Side-chain changes in a nanobody designed against a Comamonas helix-turn-helix protein

The target is a helix-turn-helix protein from an unclassified Comamonas: MQEKVAEKAAPTEKKTVGTPDRARIKRLVDAAAGKCHGGFRQLADVMEVHPQLISNWRNGLKTPSPEAQADLAQIAGQNALVAGLMAMIEKTDGNRKKRLQSAYRDWSAKAAANLEKMTSV

The starting binder is a nanobody (VHH): EVQLVESGGGLVQAGGSLRLFCAASGFTFSDYDIAWLRQAPGKRREWVALILPDGSTDYADSVKDRFTISRDNAKNTVSLQMNSLKPEDTAIYFCARLTSNNGVLWGQGTQVTVSS

Co-folded model of the target and the binder:
């Protein structure tokens, strides 16, 4: 009869993998609900989820997936692609996180440069 | 109501420093890409500095190492510290909120004049 307890080597660097920004998520949920005349109830109906899940997201008891955060952003009139990417970056660590952060920075710099072309006086 | 208000512009001699501020109402700066742009008379608007939600920054080559963008989340403000100012830095400076489906939100601008 064995025991076999998997021994885990502790990493030398402590990382908070996938720690969500709960304040940002609460603001996102509130912004999406603000676009719904029926508030959180209508938001749950639109997203096809149980109202308790909306409450759990808002109160930090559960974290919406990157896909759900993009959906919330679209409903809120924000950029769904940016919200989804920010959520994915927040959820990752290591070199993948660094590459996604670099991609976002590069995209943002190009977006700022495009304002030069769109804003003629 | 959602708006941006720039302040801190003025007249300064070449080599001097000036700090600009952008205050937001109706939204949280740390959720968005925030940029400073500037427009000199007769010229196209150009981007100057960028700060992302994670706090990382980027700058146009013409201002790198002289300008610093920063964000105060408690006050919900973004600022631009401008050092070693040159006459070619003379422009109207705008802050802008990017990354919104409702388009770009602009402030009214603040004039910076650098005398030689």
């Amino acid at each position: 009869m064995q025991e076999k307890v998997a021994e885990k080597a502790a990493p030398t660097e402590k990382k908070t993998v996938g720690t969500p920004d709960r304040a940002r998520i609460k603001r996102l949920v509130d912004a999406a609900a603000g676009k719904c005349h029926g508030g959180f109830r209508q938001l749950a109906d639109v997203m096809e989820v149980h109202p308790q899940l909306i409450s759990n997201w808002r109160n930090g008891l559960k974290t919406p997936s990157p896909e759900a955060q993009a959906d919330l952003a679209q409903i809120a009139g924000q950029n769904a692609l940016v919200a989804g990417l920010m959520a994915m970056i927040e959820k990752t660590d290591g070199n993948r996180k660094k590459r996604l952060q670099s991609a976002y920075r590069d995209w943002s710099a190009k977006a700022a440069a495009n304002l030069e072309k769109m804003t003629s006086v | 109501e959602v708006q941006l208000v720039e302040s801190g512009g003025g007249l300064v001699q070449a080599g001097g420093s000036l700090r600009l501020f952008c205050a937001a109402s109706g939204f949280t700066f740390s959720d968005y890409d925030i940029a400073w742009l500037r427009q000199a008379p007769g010229k196209r608007r150009e981007w100057v500095a960028l700060i992302l939600p994670d706090g990382s920054t980027d700058y146009a080559d013409s201002v790198k190492d002289r300008f610093t963008i920063s964000r105060d989340n408690a006050k919900n403000t973004v600022s631009l510290q401008m050092n070693s100012l040159k006459p070619e830095d003379t422009a109207i400076y705008f802050c802008a909120r990017l990354t919104s489906n409702n388009g770009v939100l602009w402030g009214q601008g603040t004039q910076v004049t650098v005398s030689s």

The site is mostly helical. The binder's CDR2 loop and framework lie along the target helix bearing Tyr104, Arg105, Ser108 and Leu115. CDR1 and CDR3 also meet this helix, with CDR1 extending to target Arg27 and CDR3 to target Gln78 and Val82. Numbering is sequential along each chain and follows no antibody scheme. All structures and binding outcomes here are computed predictions, not measurements. Each candidate makes changes to the incumbent, the best binder so far.

Candidate 1 changes Asp54 to Phe in CDR2, where the aspartate only grazes target Gln101. Predicted affinity is higher, and this becomes the incumbent. Phe54 rests against target Ile89 and Tyr104, and binder Asp58 gains contact with target Arg105. The ring probably covers nonpolar surface that a short, charged side chain cannot use.

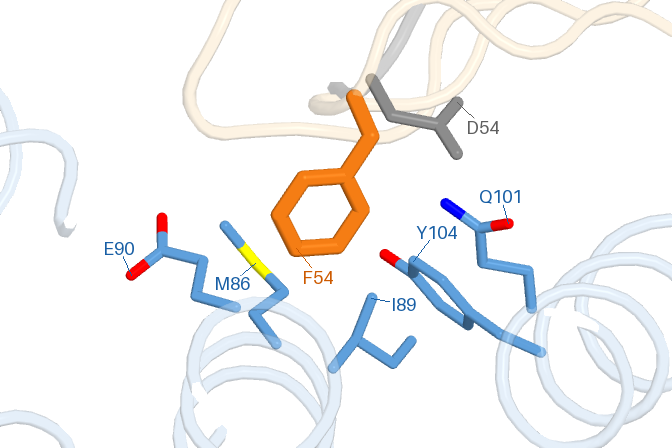
Asp54 (gray) to Phe (orange), with target Met86, Ile89, Glu90, Gln101 and Tyr104 in blue. Only one of the repeated predictions is pictured each time, with dashes for its possible hydrogen bonds; only those that persist from model to model count as bonds in the text.

Candidate 2 changes Ala96 to Ser at a CDR3 position with no lasting target contact. It is expected to be a weaker binder. Ser96 just brushes target Leu115, which does not explain the loss.

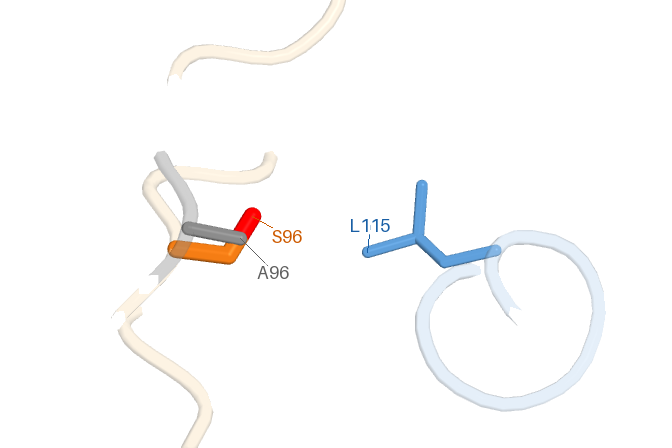
Ala96 to Ser, with target Leu115.

Candidate 3 changes Leu50 to Asp and Asp58 to Asn in CDR2, where the old residues meet target Ser108 and Arg105, respectively. Predicted affinity is far lower. No reliable binding pose emerges. Burying a charge in place of leucine may be costly, but the two effects cannot be separated.

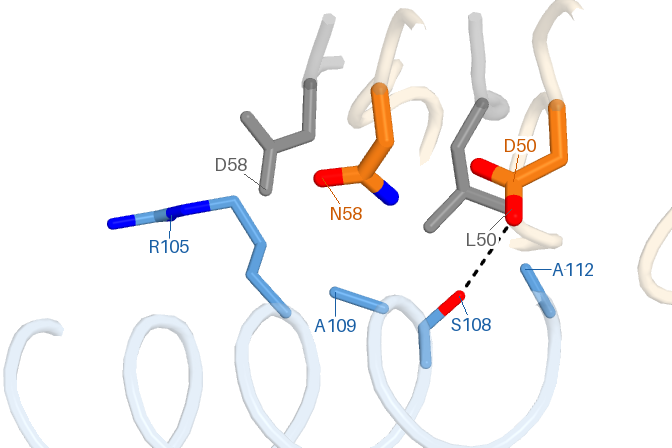
Leu50 to Asp and Asp58 to Asn, with target Arg105, Ser108, Ala109 and Ala112.

Candidate 4 pairs Ser30 to Trp in CDR1 with Leu98 to Met in CDR3. Ser30 grazes target Arg27, while Leu98 lies against target Ala112 and Leu115. The pair is expected to reduce affinity greatly. The binder cannot be placed with confidence, so no contacts show which change is responsible.

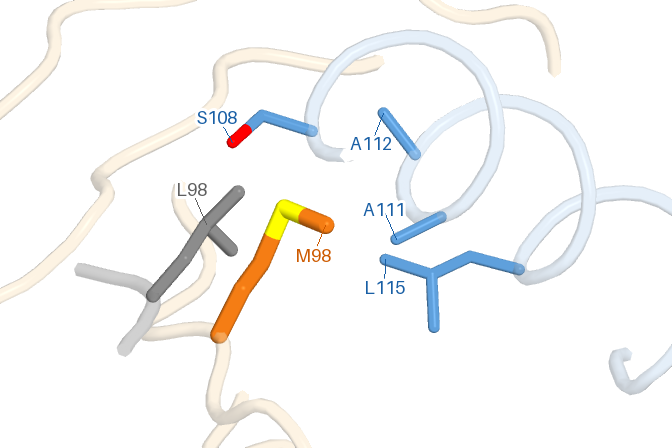
Leu98 to Met, with target Ser108, Ala111, Ala112 and Leu115.

Candidate 5 changes Asp33 to Tyr in CDR1 and Pro53 to Ser in CDR2. Asp33 hydrogen-bonds to target Tyr104 and Ser108, and Pro53 touches target Met86 and Tyr104. The result is far inferior by the score. Its pose is uncertain; tyrosine may crowd a snug polar site, or serine may give up nonpolar packing.

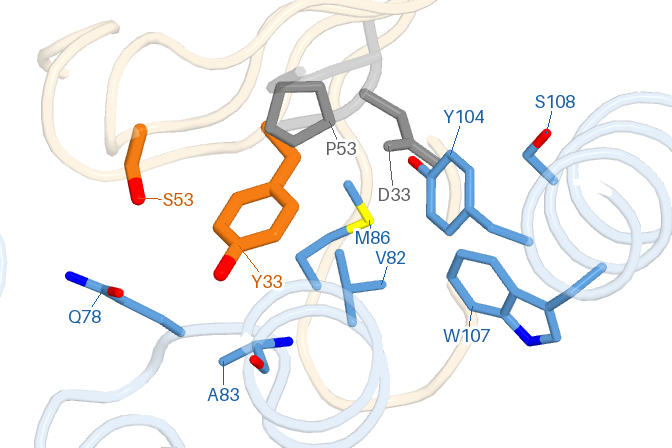
Asp33 to Tyr and Pro53 to Ser, with target residues including Met86, Tyr104 and Ser108.

Candidate 6 changes Asp31 to Pro in CDR1, where the aspartate forms a salt bridge with target Arg27. A much weaker binder is expected. No dependable pose is found. Proline cannot keep the charge pairing and may also distort the loop.

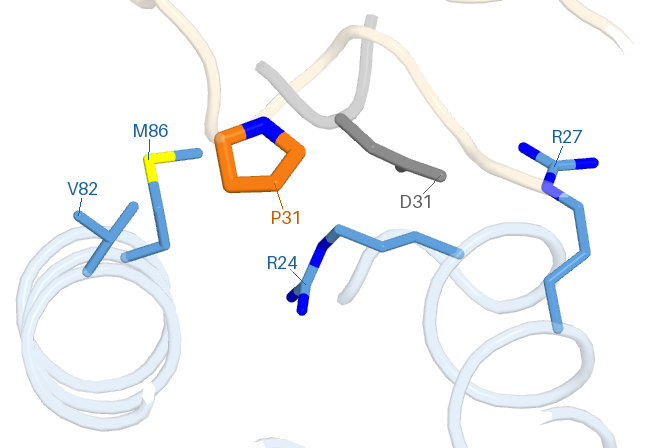
Asp31 to Pro, with target Arg24, Arg27, Val82 and Met86.

Candidate 7 changes Leu50 to Gly, at the CDR2 position resting on target Ser108. Predicted affinity is far lower. The pose is again unresolved. This single change suggests that leucine's bulk helps seat the binder against the helix.

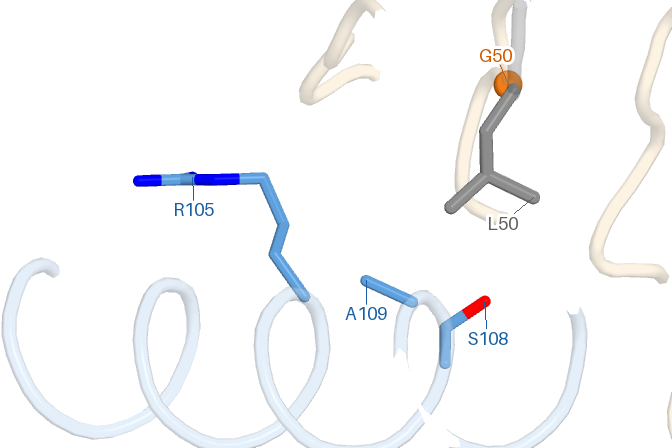
Leu50 to Gly, with target Arg105, Ser108 and Ala109.

Candidate 8 changes Leu52 to Ile and Pro53 to Phe in CDR2. Leu52 contacts target Tyr104 and Arg105, and Pro53 contacts target Met86 and Tyr104. The pair is expected to enhance affinity and joins Phe54 in the incumbent. Both positions keep their partners. Elsewhere, binder Trp47 trades packing against target Ala113 for Glu116, binder Asn101 reaches target Asn79, and binder Asp58 leaves target Arg105. A better fit around target Tyr104 is plausible, though neither change is isolated.

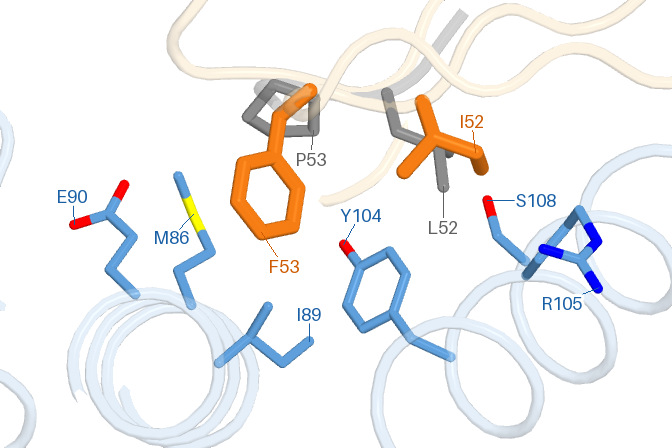
Leu52 to Ile and Pro53 to Phe, with target residues including Met86, Tyr104 and Arg105.

Candidate 9 changes Asp33 to Glu, lengthening the side chain that hydrogen-bonds to target Tyr104 and Ser108. It is expected to be a far weaker binder. Glu33 keeps the first bond but loses the second, while binder Arg45 gains contact with target Thr119. Since the charge is unchanged, exact reach probably matters here.

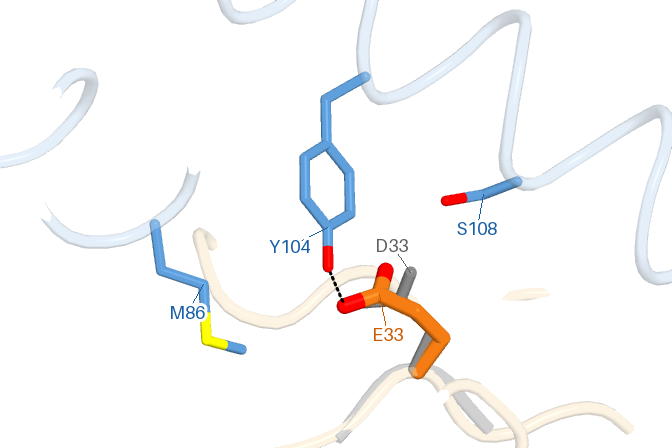
Asp33 to Glu, with target Met86, Tyr104 and Ser108.

Candidate 10 combines Ser30 to Leu, Leu50 to Thr, Phe54 to Tyr and, in CDR3, Asn101 to Ser. Ser30 grazes target Arg27; Leu50 covers target Ser108 and Ala109; Phe54 meets target Ile89, Gln101 and Tyr104; and Asn101 touches target Gln78 and Asn79. Predicted affinity is much lower. Leu30 remains marginal, Thr50 scarcely reaches target Ser108, and binder Leu98 loses target Ala112. Tyr54 hydrogen-bonds to the target Gln101 backbone but leaves its other partners, and Ser101 bonds to the backbone of target Gly77 and Gln78. These bonds apparently do not repay the lost packing.

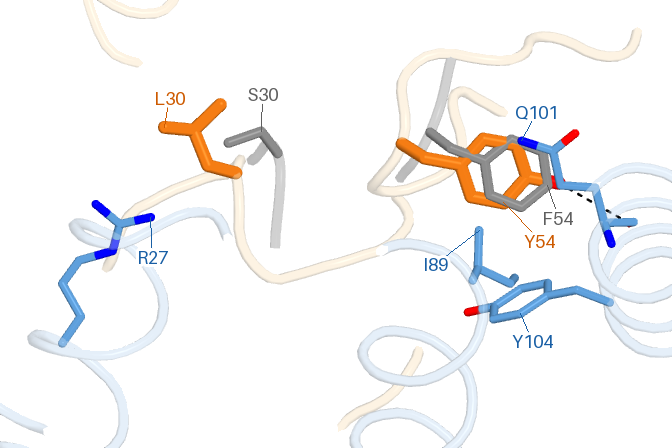
Phe54 to Tyr and Ser30 to Leu, with target Arg27, Ile89, Gln101 and Tyr104.

Candidate 11 changes Ser56 to Asn in CDR2, where serine lightly touches target Arg105. This is expected to reduce affinity sharply. Asn56 only skims target Gln101 and Arg105. Binder Trp47 loses its packing and backbone hydrogen bond with target Glu116, and binder Leu98 loses target Leu115. These distant losses may outweigh new contacts with target Ala113 and Gly77, but the local contacts offer no explanation.

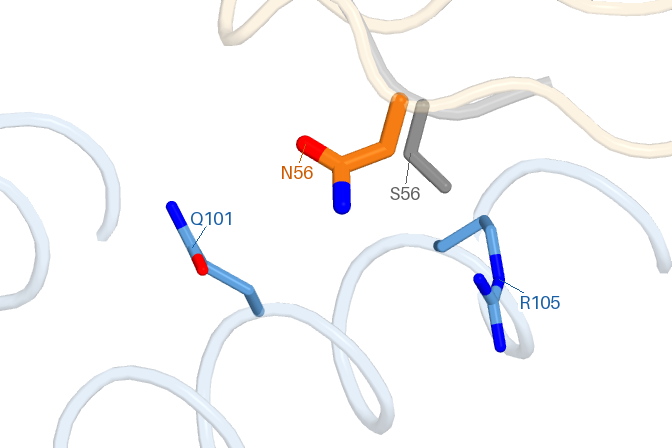
Ser56 to Asn, with target Gln101 and Arg105.

Candidate 12 changes Ala96 to Ile, where alanine now grazes target Leu115. Predicted affinity is essentially unchanged, and the incumbent stays. Ile96 makes the same glancing contact, so its bulk seems to add little, although the framework gains contacts with target Ala113 and Glu116.

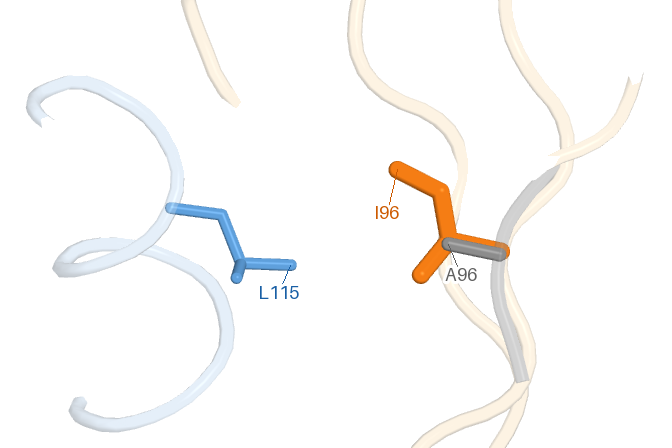
Ala96 to Ile, with target Leu115.

Candidate 13 combines Ile52 to Leu, Phe53 to Pro, Phe54 to Asp and Thr99 to Ser. The three CDR2 residues surround target Tyr104, while Thr99 in CDR3 lies against target Val82 and Trp107. It is far inferior by the score. The binder adopts a different pose, with Pro53 on target Asp21, Asp54 near target Lys14, and only faint contacts from Leu52 and Ser99. This sequence is the starting binder plus Ser99, suggesting that threonine helps hold the original pose.

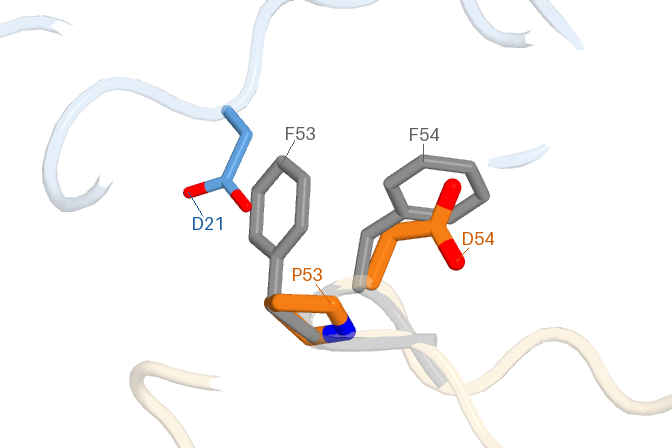
Phe54 to Asp and Phe53 to Pro, with target Asp21 and the old binder laid onto the new pose.

Candidate 14 combines Thr28 to Val in CDR1 with Phe53 to Pro, Ser56 to Asn and Asp58 to Ala. Thr28 contacts target Arg27, and Phe53 contacts target Met86 and Tyr104; Ser56 and Asp58 graze target Arg105 and Ala109, respectively. It is expected to be a stronger binder and becomes the incumbent. Val28 and Pro53 keep the same partners, while binder Asn56, Ala58 and Leu50 all close against target Arg105. Binder Trp47 shifts its packing from target Glu116 to Ala109 and Ala113. Enclosing the long arginine side chain may explain the gain. No single change earns the credit, and since Asn56 fared badly alone, its effect seems to depend on its neighbors.

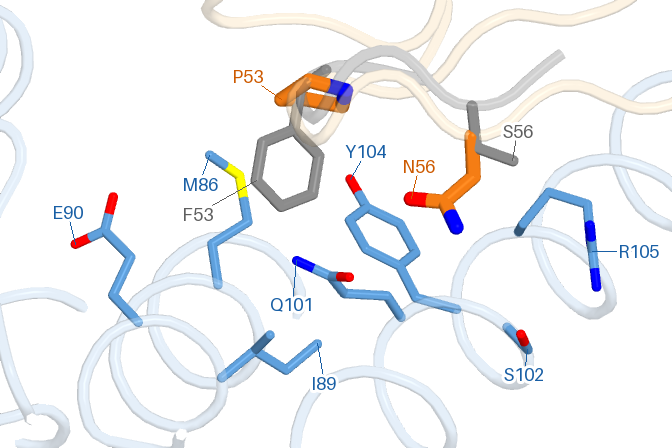
Phe53 to Pro and Ser56 to Asn, with target residues including Met86, Tyr104 and Arg105.

Candidate 15 combines Asp33 to Ser, Phe54 to Ala, Thr57 to Glu and Thr99 to Tyr. Asp33 bonds to target Tyr104 and Ser108; Phe54 spans target Met86, Ile89, Glu90, Gln101 and Tyr104; Thr57 in CDR2 grazes target Arg105; and Thr99 touches target Val82. Predicted affinity is lower. Ser33 bonds only to target Ser108, Ala54 and Glu57 make little contact, and binder Leu50 and Asn56 leave target Arg105. Tyr99 lies against target Val82, Tyr104 and Trp107 and hydrogen-bonds to target Ser108, which apparently fails to offset the losses.

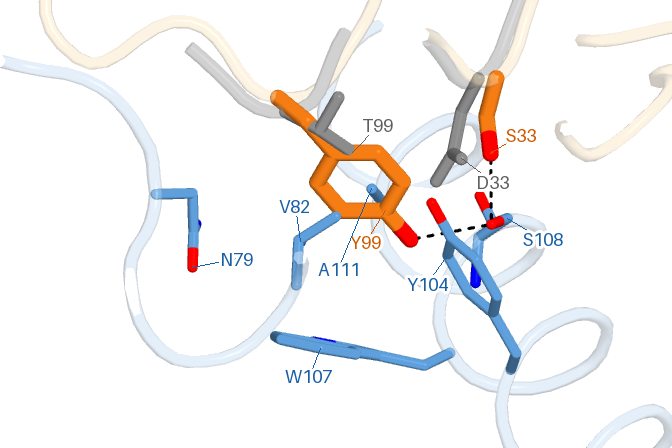
Thr99 to Tyr and Asp33 to Ser, with target residues including Val82, Tyr104, Trp107 and Ser108.

Candidate 16 combines Val28 to Thr, Ile52 to Leu, Thr99 to Ser and Asn102 to Gly. Val28 touches target Arg27, Ile52 target Tyr104 and Arg105, and Thr99 target Val82; Asn102 in CDR3 has no stable partner. The set is expected to reduce affinity greatly. Thr28 and Leu52 retain those contacts, but Ser99 leaves target Val82 to bond with the target Gly77 backbone, and Gly102 brushes target Met118. The pose shifts, and binder Trp47 loses target Ala109 and Ala113. A looser CDR3 is one possible cause.

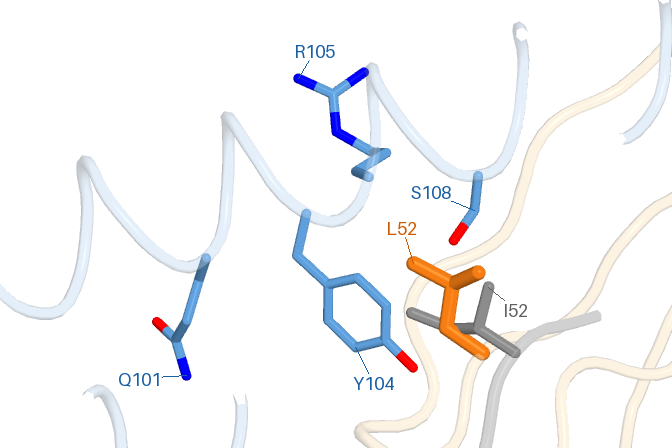
Ile52 to Leu, with target Gln101, Tyr104, Arg105 and Ser108.

The best design is candidate 14, whose predicted affinity is far higher than the starting binder's and whose interface is modelled with confidence. It carries Thr28 to Val, Leu52 to Ile, Asp54 to Phe, Ser56 to Asn and Asp58 to Ala.

Its sequence is: EVQLVESGGGLVQAGGSLRLFCAASGFVFSDYDIAWLRQAPGKRREWVALIIPFGNTAYADSVKDRFTISRDNAKNTVSLQMNSLKPEDTAIYFCARLTSNNGVLWGQGTQVTVSS

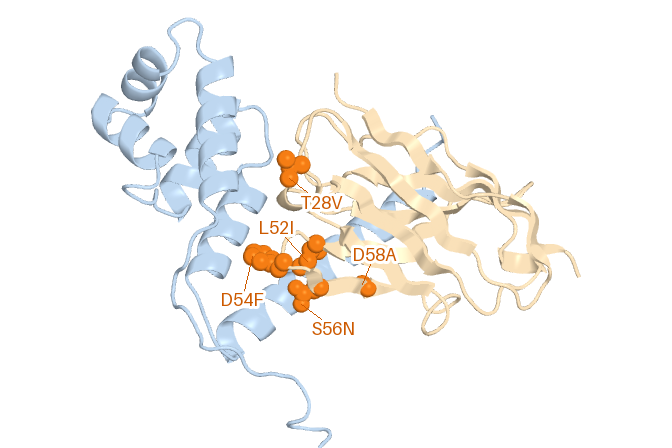
The final complex, with the target pale blue, the binder pale orange and side chains that differ from the start as orange spheres.

The predictions favor a binder that surrounds target Tyr104 and Arg105 with mostly nonpolar CDR2 side chains. The clearest gain is a hydrophobic ring at binder position 54, reaching target Ile89 and Tyr104. Leucine suits position 50, while Ile52, Pro53, Asn56 and Ala58 are supported only in combination. In CDR1, the predictions favor keeping Asp31 for its salt bridge to target Arg27 and the short Asp33 for its bonds to target Tyr104 and Ser108. Binder Trp47, Leu98, Val104 and Trp106 cover the nonpolar helix face from target Ala109 to Leu115, while binder Thr99 and Asn101 hold target Val82 and Gln78.

The predictions disfavor proline at binder position 31, glutamate at 33, glycine at 50, serine at 96 and Asn56 introduced alone. On the weaker evidence of combined changes, they also disfavor polar residues at 50, serine at 99, and trading nonpolar packing for extra hydrogen bonds.